# Mutating a minibinder against the probable acrEF/envCD operon repressor

The starting design is a 67-residue minibinder that lays two helices and an acidic loop against the probable acrEF/envCD operon repressor of *Escherichia coli* O157:H7.

Target sequence: MAKRTKAEALKTRQELIETAIAQFAQHGVSKTTLNDIADAANVTRGAIYWHFENKTQLFNEMWLQQPSLRELIQEHLTAGLEHDPFQQLREKLIVGLQYIAKIPRQQALLKILYHKCEFNDEMLAEGVIREKMGFNPQTLREVLQACQQQGCVANNLDLDVVMIIIDGAFSGIVQNWLMNMAGYDLYKQAPALVDNVLRMFMPDENITKLIHQTNELSVM

Starting binder: EIELSDEELEYYQEMGEEMLEAFYDEFDDDDDDDDRRRRGGPGYRRRRRRYRRQLMQFVRPLRRFYY

Both binder helices gather around the target's W50. In helix 1, E21 hydrogen-bonds to the target backbone at R45 and G46, while arginines in helix 2 form salt bridges with target E53. The loop reaches target T33 and L34, and the binder's terminal Y67 lies against target L10, R13 and H51. All structures and binding changes here come from computation, not experiment.

## Q13M and G16S

In the prediction, Q13M with G16S appears to be neutral. In helix 1, methionine keeps the glutamine's contact with target W50 and adds R4 and A9, while serine hydrogen-bonds to that tryptophan, which glycine only grazed. Binder E17 and L62 each lose a contact, possibly offsetting the gains. Neither mutation is kept.

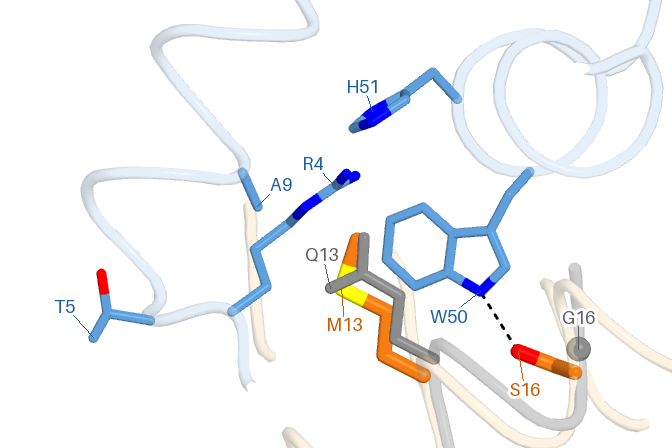
Q13M and G16S near target R4, A9 and W50, with old side chains gray, new ones orange and target residues blue. The close-ups each come from a single predicted structure, whose polar contacts are dashed; the text goes by what most predictions agree on, which may be fewer bonds.

## E21Y

Scoring E21Y suggests poorer predicted binding. The glutamate's hydrogen bonds to the backbone of target R45 and G46 disappear, and tyrosine merely brushes T44 and G46. A carboxylate is well suited to accepting bonds from backbone NH groups, a job the bulky phenol probably cannot do here. The starting design remains the best so far.

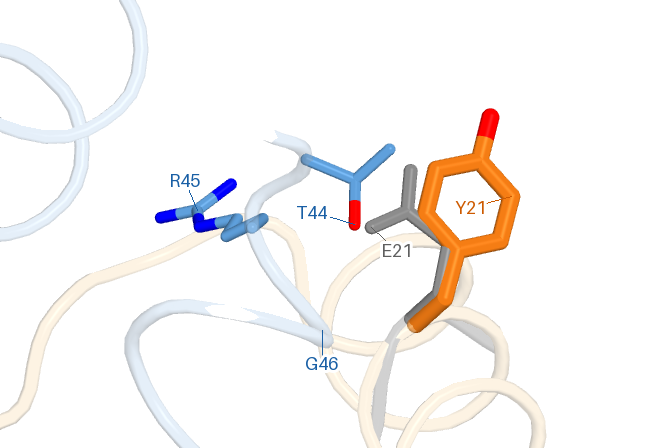
E21Y beside target T44, R45 and G46.

## D6E and Q13K

Per the model, D6E with Q13K probably enhances recognition of the target. Early in helix 1, D6 touches only target A2, whereas E6 also meets R4 and hydrogen-bonds to both the side chain and backbone of T5. K13 rests on target W50 as glutamine did. Glutamate's extra reach is a plausible explanation, though the pair cannot be separated. Both mutations carry forward.

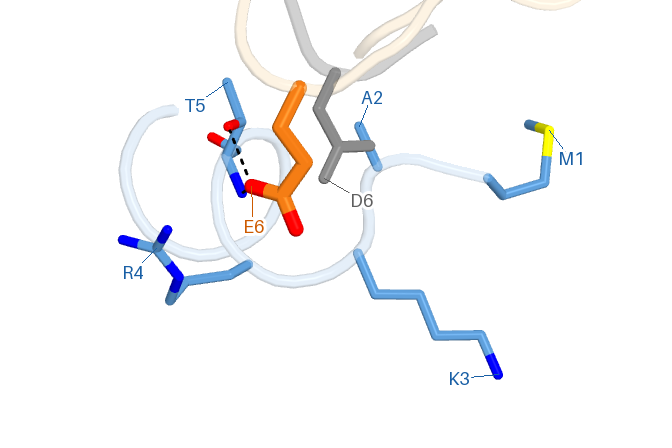
D6E alongside target residues M1 through T5.

## Y67N

Y67N appears to compromise predicted binding severely. The terminal tyrosine nestles against target L10, R13 and W50 and hydrogen-bonds to H51. Asparagine manages only a bond from its backbone to target K6, and the binder shifts, with E6 losing contacts. The large ring seems to anchor this end, and Y67 stays.

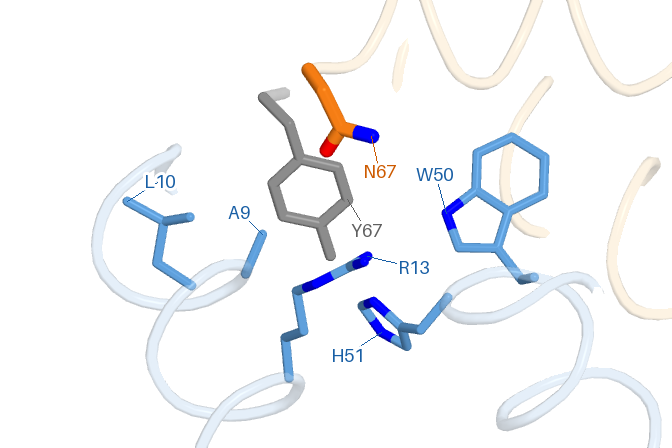
Y67N among target A9, L10, R13, W50 and H51.

## D31F and Y67H

Scoring D31F with Y67H suggests much poorer predicted binding. In the best design so far, loop residue D31 touches target Y49 and N54, and Y67 spans the patch around target H51. The variant cannot be placed reliably, so its contacts are unknown. Histidine may be too small for that patch, but the loop mutation could also be responsible. Both are dropped.

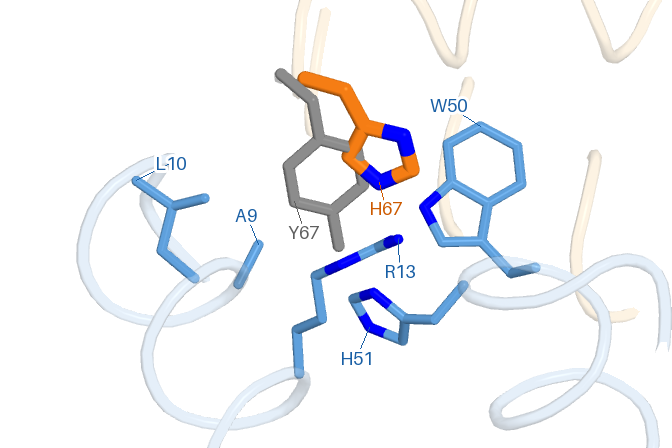
Y67H with target L10, R13, W50 and H51.

## E21Y and Y67D

Per the model, E21Y with Y67D probably impairs recognition badly, and the pair is discarded. No dependable bound structure emerges. The variant removes both the carboxylate that bonds to target R45 and G46 and the ring beside target H51, so the result fits the earlier single mutations at these positions.

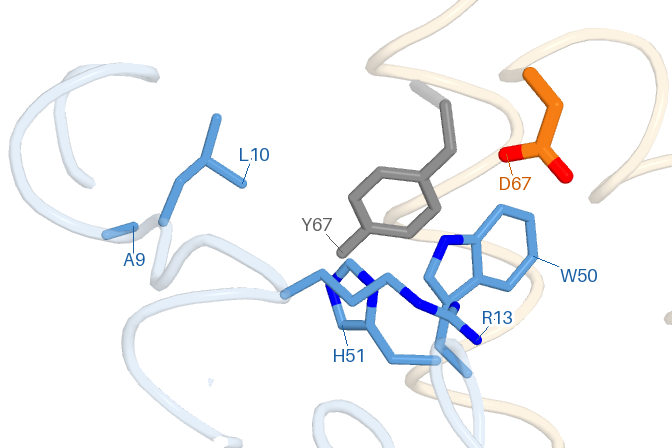
Y67D near target L10, R13, W50 and H51.

## L62V and Y66A

L62V with Y66A appears to boost predicted binding. Both shrink side chains in helix 2. Position 62 only grazes target W50 either way, and A66 keeps W50 while giving up the tyrosine's contacts with target T5, K6 and A9. Elsewhere, binder D30 and D31 gain hydrogen bonds to target T33 and Y49. Less bulk may let the binder settle better, though neither mutation is tested alone. This becomes the best design so far.

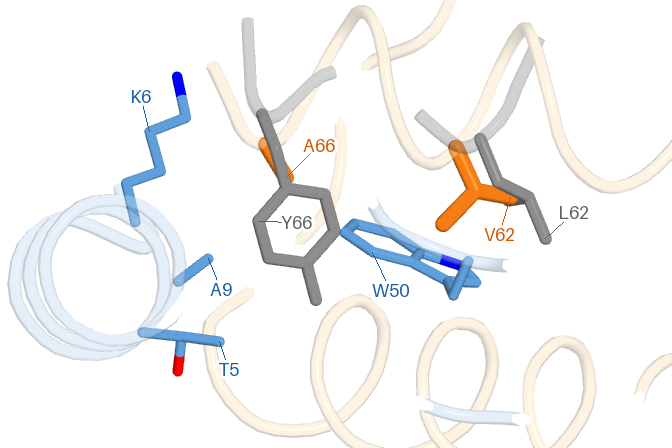
Y66A and L62V with target T5, K6, A9 and W50.

## L9T and E10Y

Scoring L9T with E10Y points to far weaker predicted binding. L9 lies against target A2 and T5, but the shorter threonine retains only T5. Y10 finds no stable partner, where glutamate lightly touched T5. Binder E6 also loses its bonds to the backbone of target K3 and R4, suggesting a disturbed hold on the target's N-terminus. Neither mutation is kept.

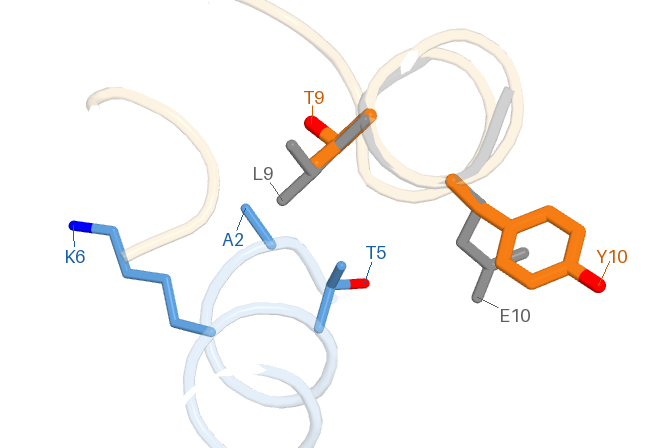
L9T and E10Y near target A2, T5 and K6.

## E21Q and Y24F

Per the model, E21Q with Y24F probably damages recognition severely, and no trustworthy placement is found. E21 and Y24 normally share target R45, with Y24 also leaning on target Y49. The mutations look conservative, yet they remove a charge and a hydroxyl. Since Y24 hydrogen-bonds through its backbone, the lost charge is the likelier cause, though that is unproven. Both are rejected.

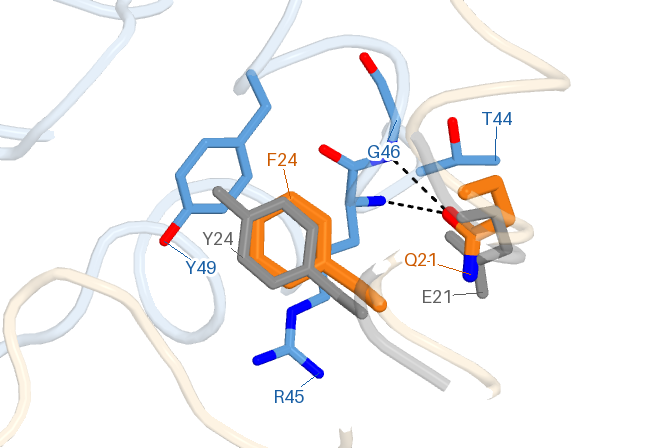
Y24F and E21Q beside target T44, R45, G46 and Y49.

## F65Y

F65Y appears to be neutral for predicted binding. At the end of helix 2, either ring rests against target K6, and the hydrogen bond from the binder backbone to K6 survives. Contact with target A2 is lost here, while binder L4 picks up a backbone bond to it. The hydroxyl seems tolerated without adding anything, and F65 stays.

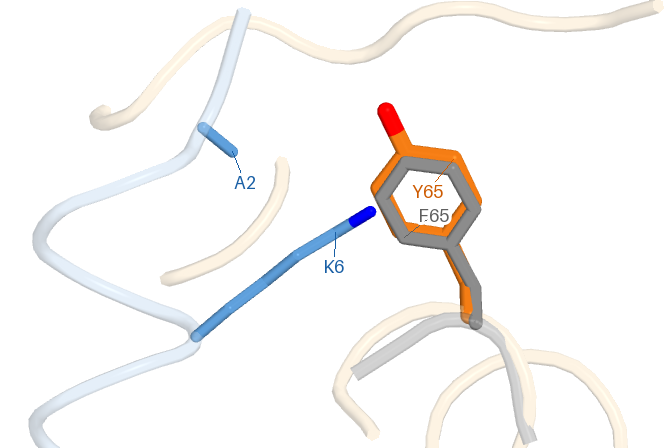
F65Y next to target A2 and K6.

## L9Q and D32N

Scoring L9Q with D32N suggests a steep fall in predicted binding. Neither new residue holds a lasting contact. Position 9 lets go of target A2 and T5, and loop position 32 loses target T33, K55 and its bond to the L34 backbone. Losing either leucine's nonpolar surface or aspartate's charge could explain this, and the pair is dropped.

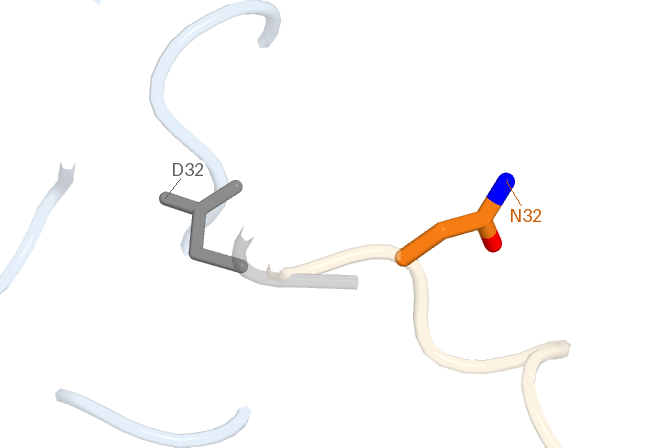
D32N, with the old binder laid onto the new pose and no target residue close enough to draw.

## M56F

Per the model, M56F probably enhances recognition slightly. In helix 2, both methionine and phenylalanine sit against target E53. A rigid ring may cover the nonpolar stem of that glutamate a little better, but no new contact explains the gain, and the binder loop actually loses interactions with target R45 and Y49. M56F joins the best design so far.

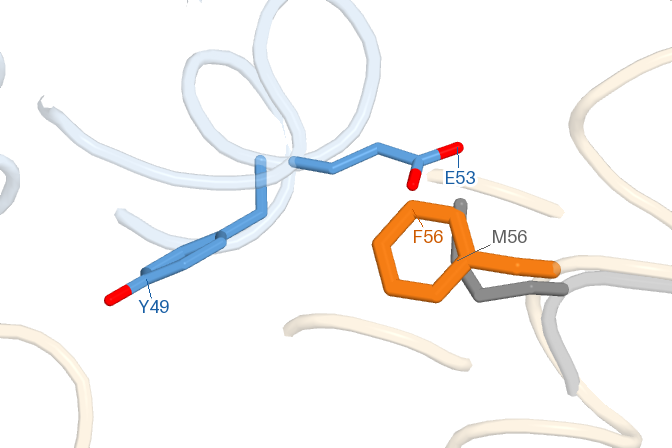
M56F beside target Y49 and E53.

## E21Q and F65Q

E21Q with F65Q appears to compromise predicted binding heavily, leaving the bound arrangement uncertain. The variant neutralizes the acid facing target R45 and G46 and replaces the ring against target A2 and K6 with a flexible amide. Either loss could matter, and neither mutation carries forward.

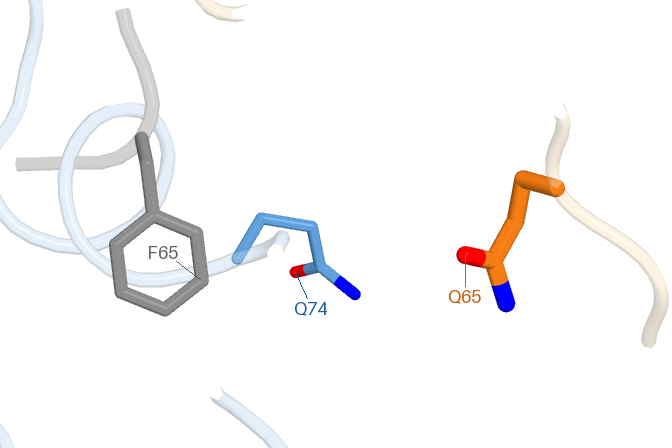
F65Q with target Q74, the old binder laid onto the new pose.

## E6T and F65E

Scoring E6T with F65E suggests much poorer predicted binding, with no reliable complex to inspect. Threonine is probably too short to reproduce E6's hydrogen bonds to target K3, R4 and T5. E65 could in principle pair with target K6, but it lacks the phenylalanine's broad nonpolar face. The two effects cannot be separated, and the variant is set aside.

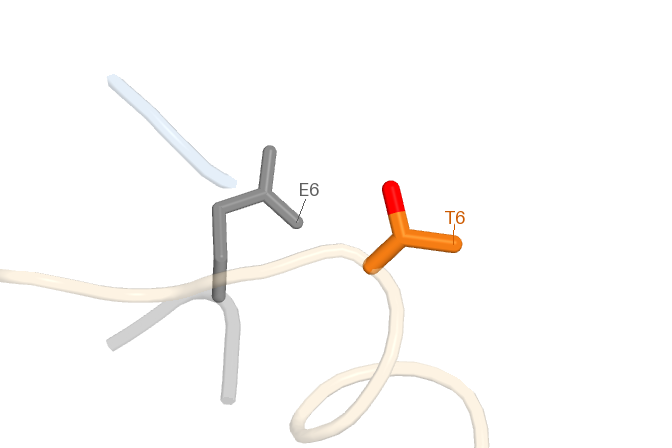
E6T, with the old binder overlaid on the new pose and no target residue near enough to show.

## V59F

Per the model, V59F probably impairs recognition greatly. Both side chains reach from helix 2 to target W50, so the local contacts do not explain it. Farther away, binder E6 loses target A2 and its bonds to the K3 and R4 backbone. The larger ring may alter how the whole binder seats. V59 stays.

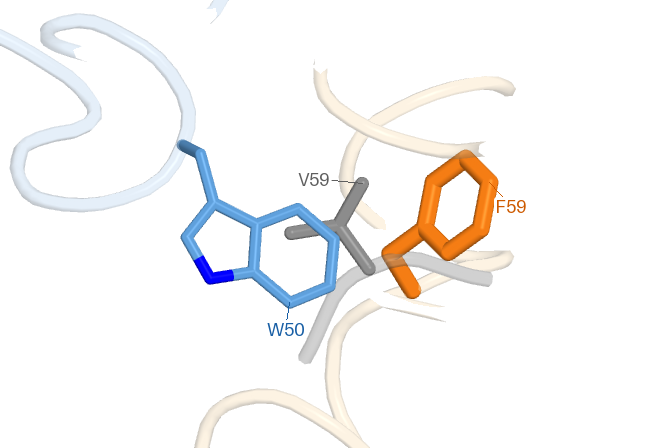
V59F against target W50.

## K13I and E21Y

K13I with E21Y appears to weaken predicted binding sharply. I13 retains target W50 and adds R4, but Y21 trades the hydrogen bonds to target R45 and G46 for simple contact with T44. Binder E6 again loses bonds to the target backbone. E21Y was already unfavorable alone, so the isoleucine's share is unclear. Both are discarded.

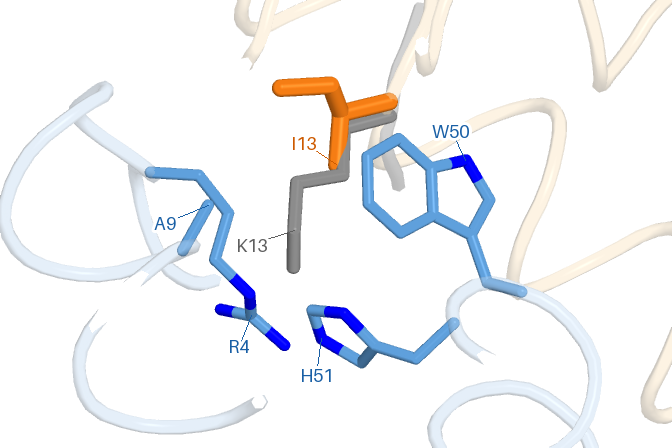
K13I near target R4, A9, W50 and H51.

## E21Q and Y24M

Scoring E21Q with Y24M suggests far poorer predicted binding, and the model settles on no convincing placement. The carboxylate at the backbone of target R45 and G46 goes, along with the ring against target R45 and Y49. Every variant containing E21Q fares badly, which hints that the charge matters, although a second mutation is always present. The pair is not kept.

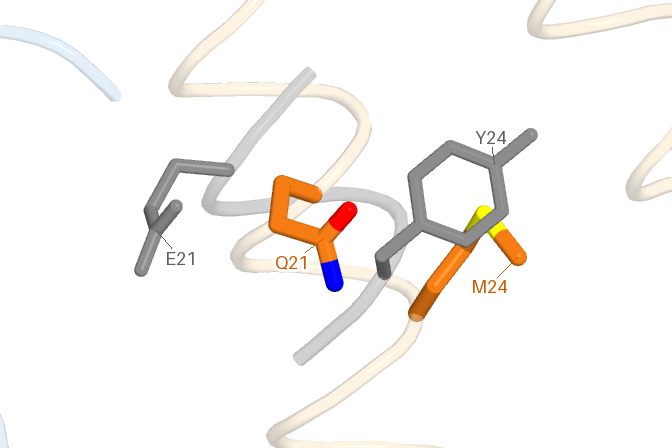
Y24M and E21Q, with the old binder superimposed on the new pose and no target residue within drawing range.

## What this target wants from a binder

The best design overall carries D6E, Q13K, M56F, L62V and Y66A. It is predicted to bind far better than the start, with a confidently modelled interface.

Final binder: EIELSEEELEYYKEMGEEMLEAFYDEFDDDDDDDDRRRRGGPGYRRRRRRYRRQLFQFVRPVRRFAY

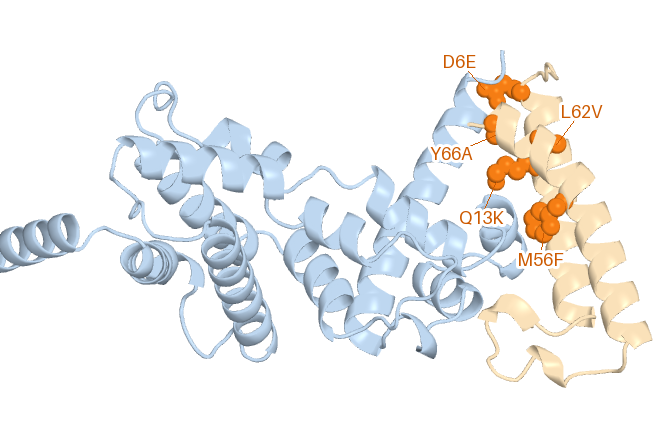
The whole final complex, with the target pale blue, the binder pale orange and side chains that differ from the start as orange spheres.

The predictions most clearly favor glutamate at binder position 21, bonding to the backbone of target R45 and G46, and tyrosine at 67, covering target A9, L10, R13, W50 and H51. Paired mutations give less direct support to E6 and a nonpolar L9 along the target's N-terminus, Y24 against target R45 and Y49, and an acidic D32 by target L34.

Target W50 is surrounded by binder K13, E17, L20, V59, R63 and A66, and here the predictions favor compact side chains at 59 and possibly 66. Binder R52, R60 and R63, never varied, engage target E53, with phenylalanine slightly preferred beside them at 56. Position 65 accepts phenylalanine or tyrosine.

The predictions argue against replacing E21, shrinking Y67 or putting a bulky ring at 59. More tentatively, they disfavor small or flexible polar residues at 9 and 65, and mutations that pull E6 off the target backbone.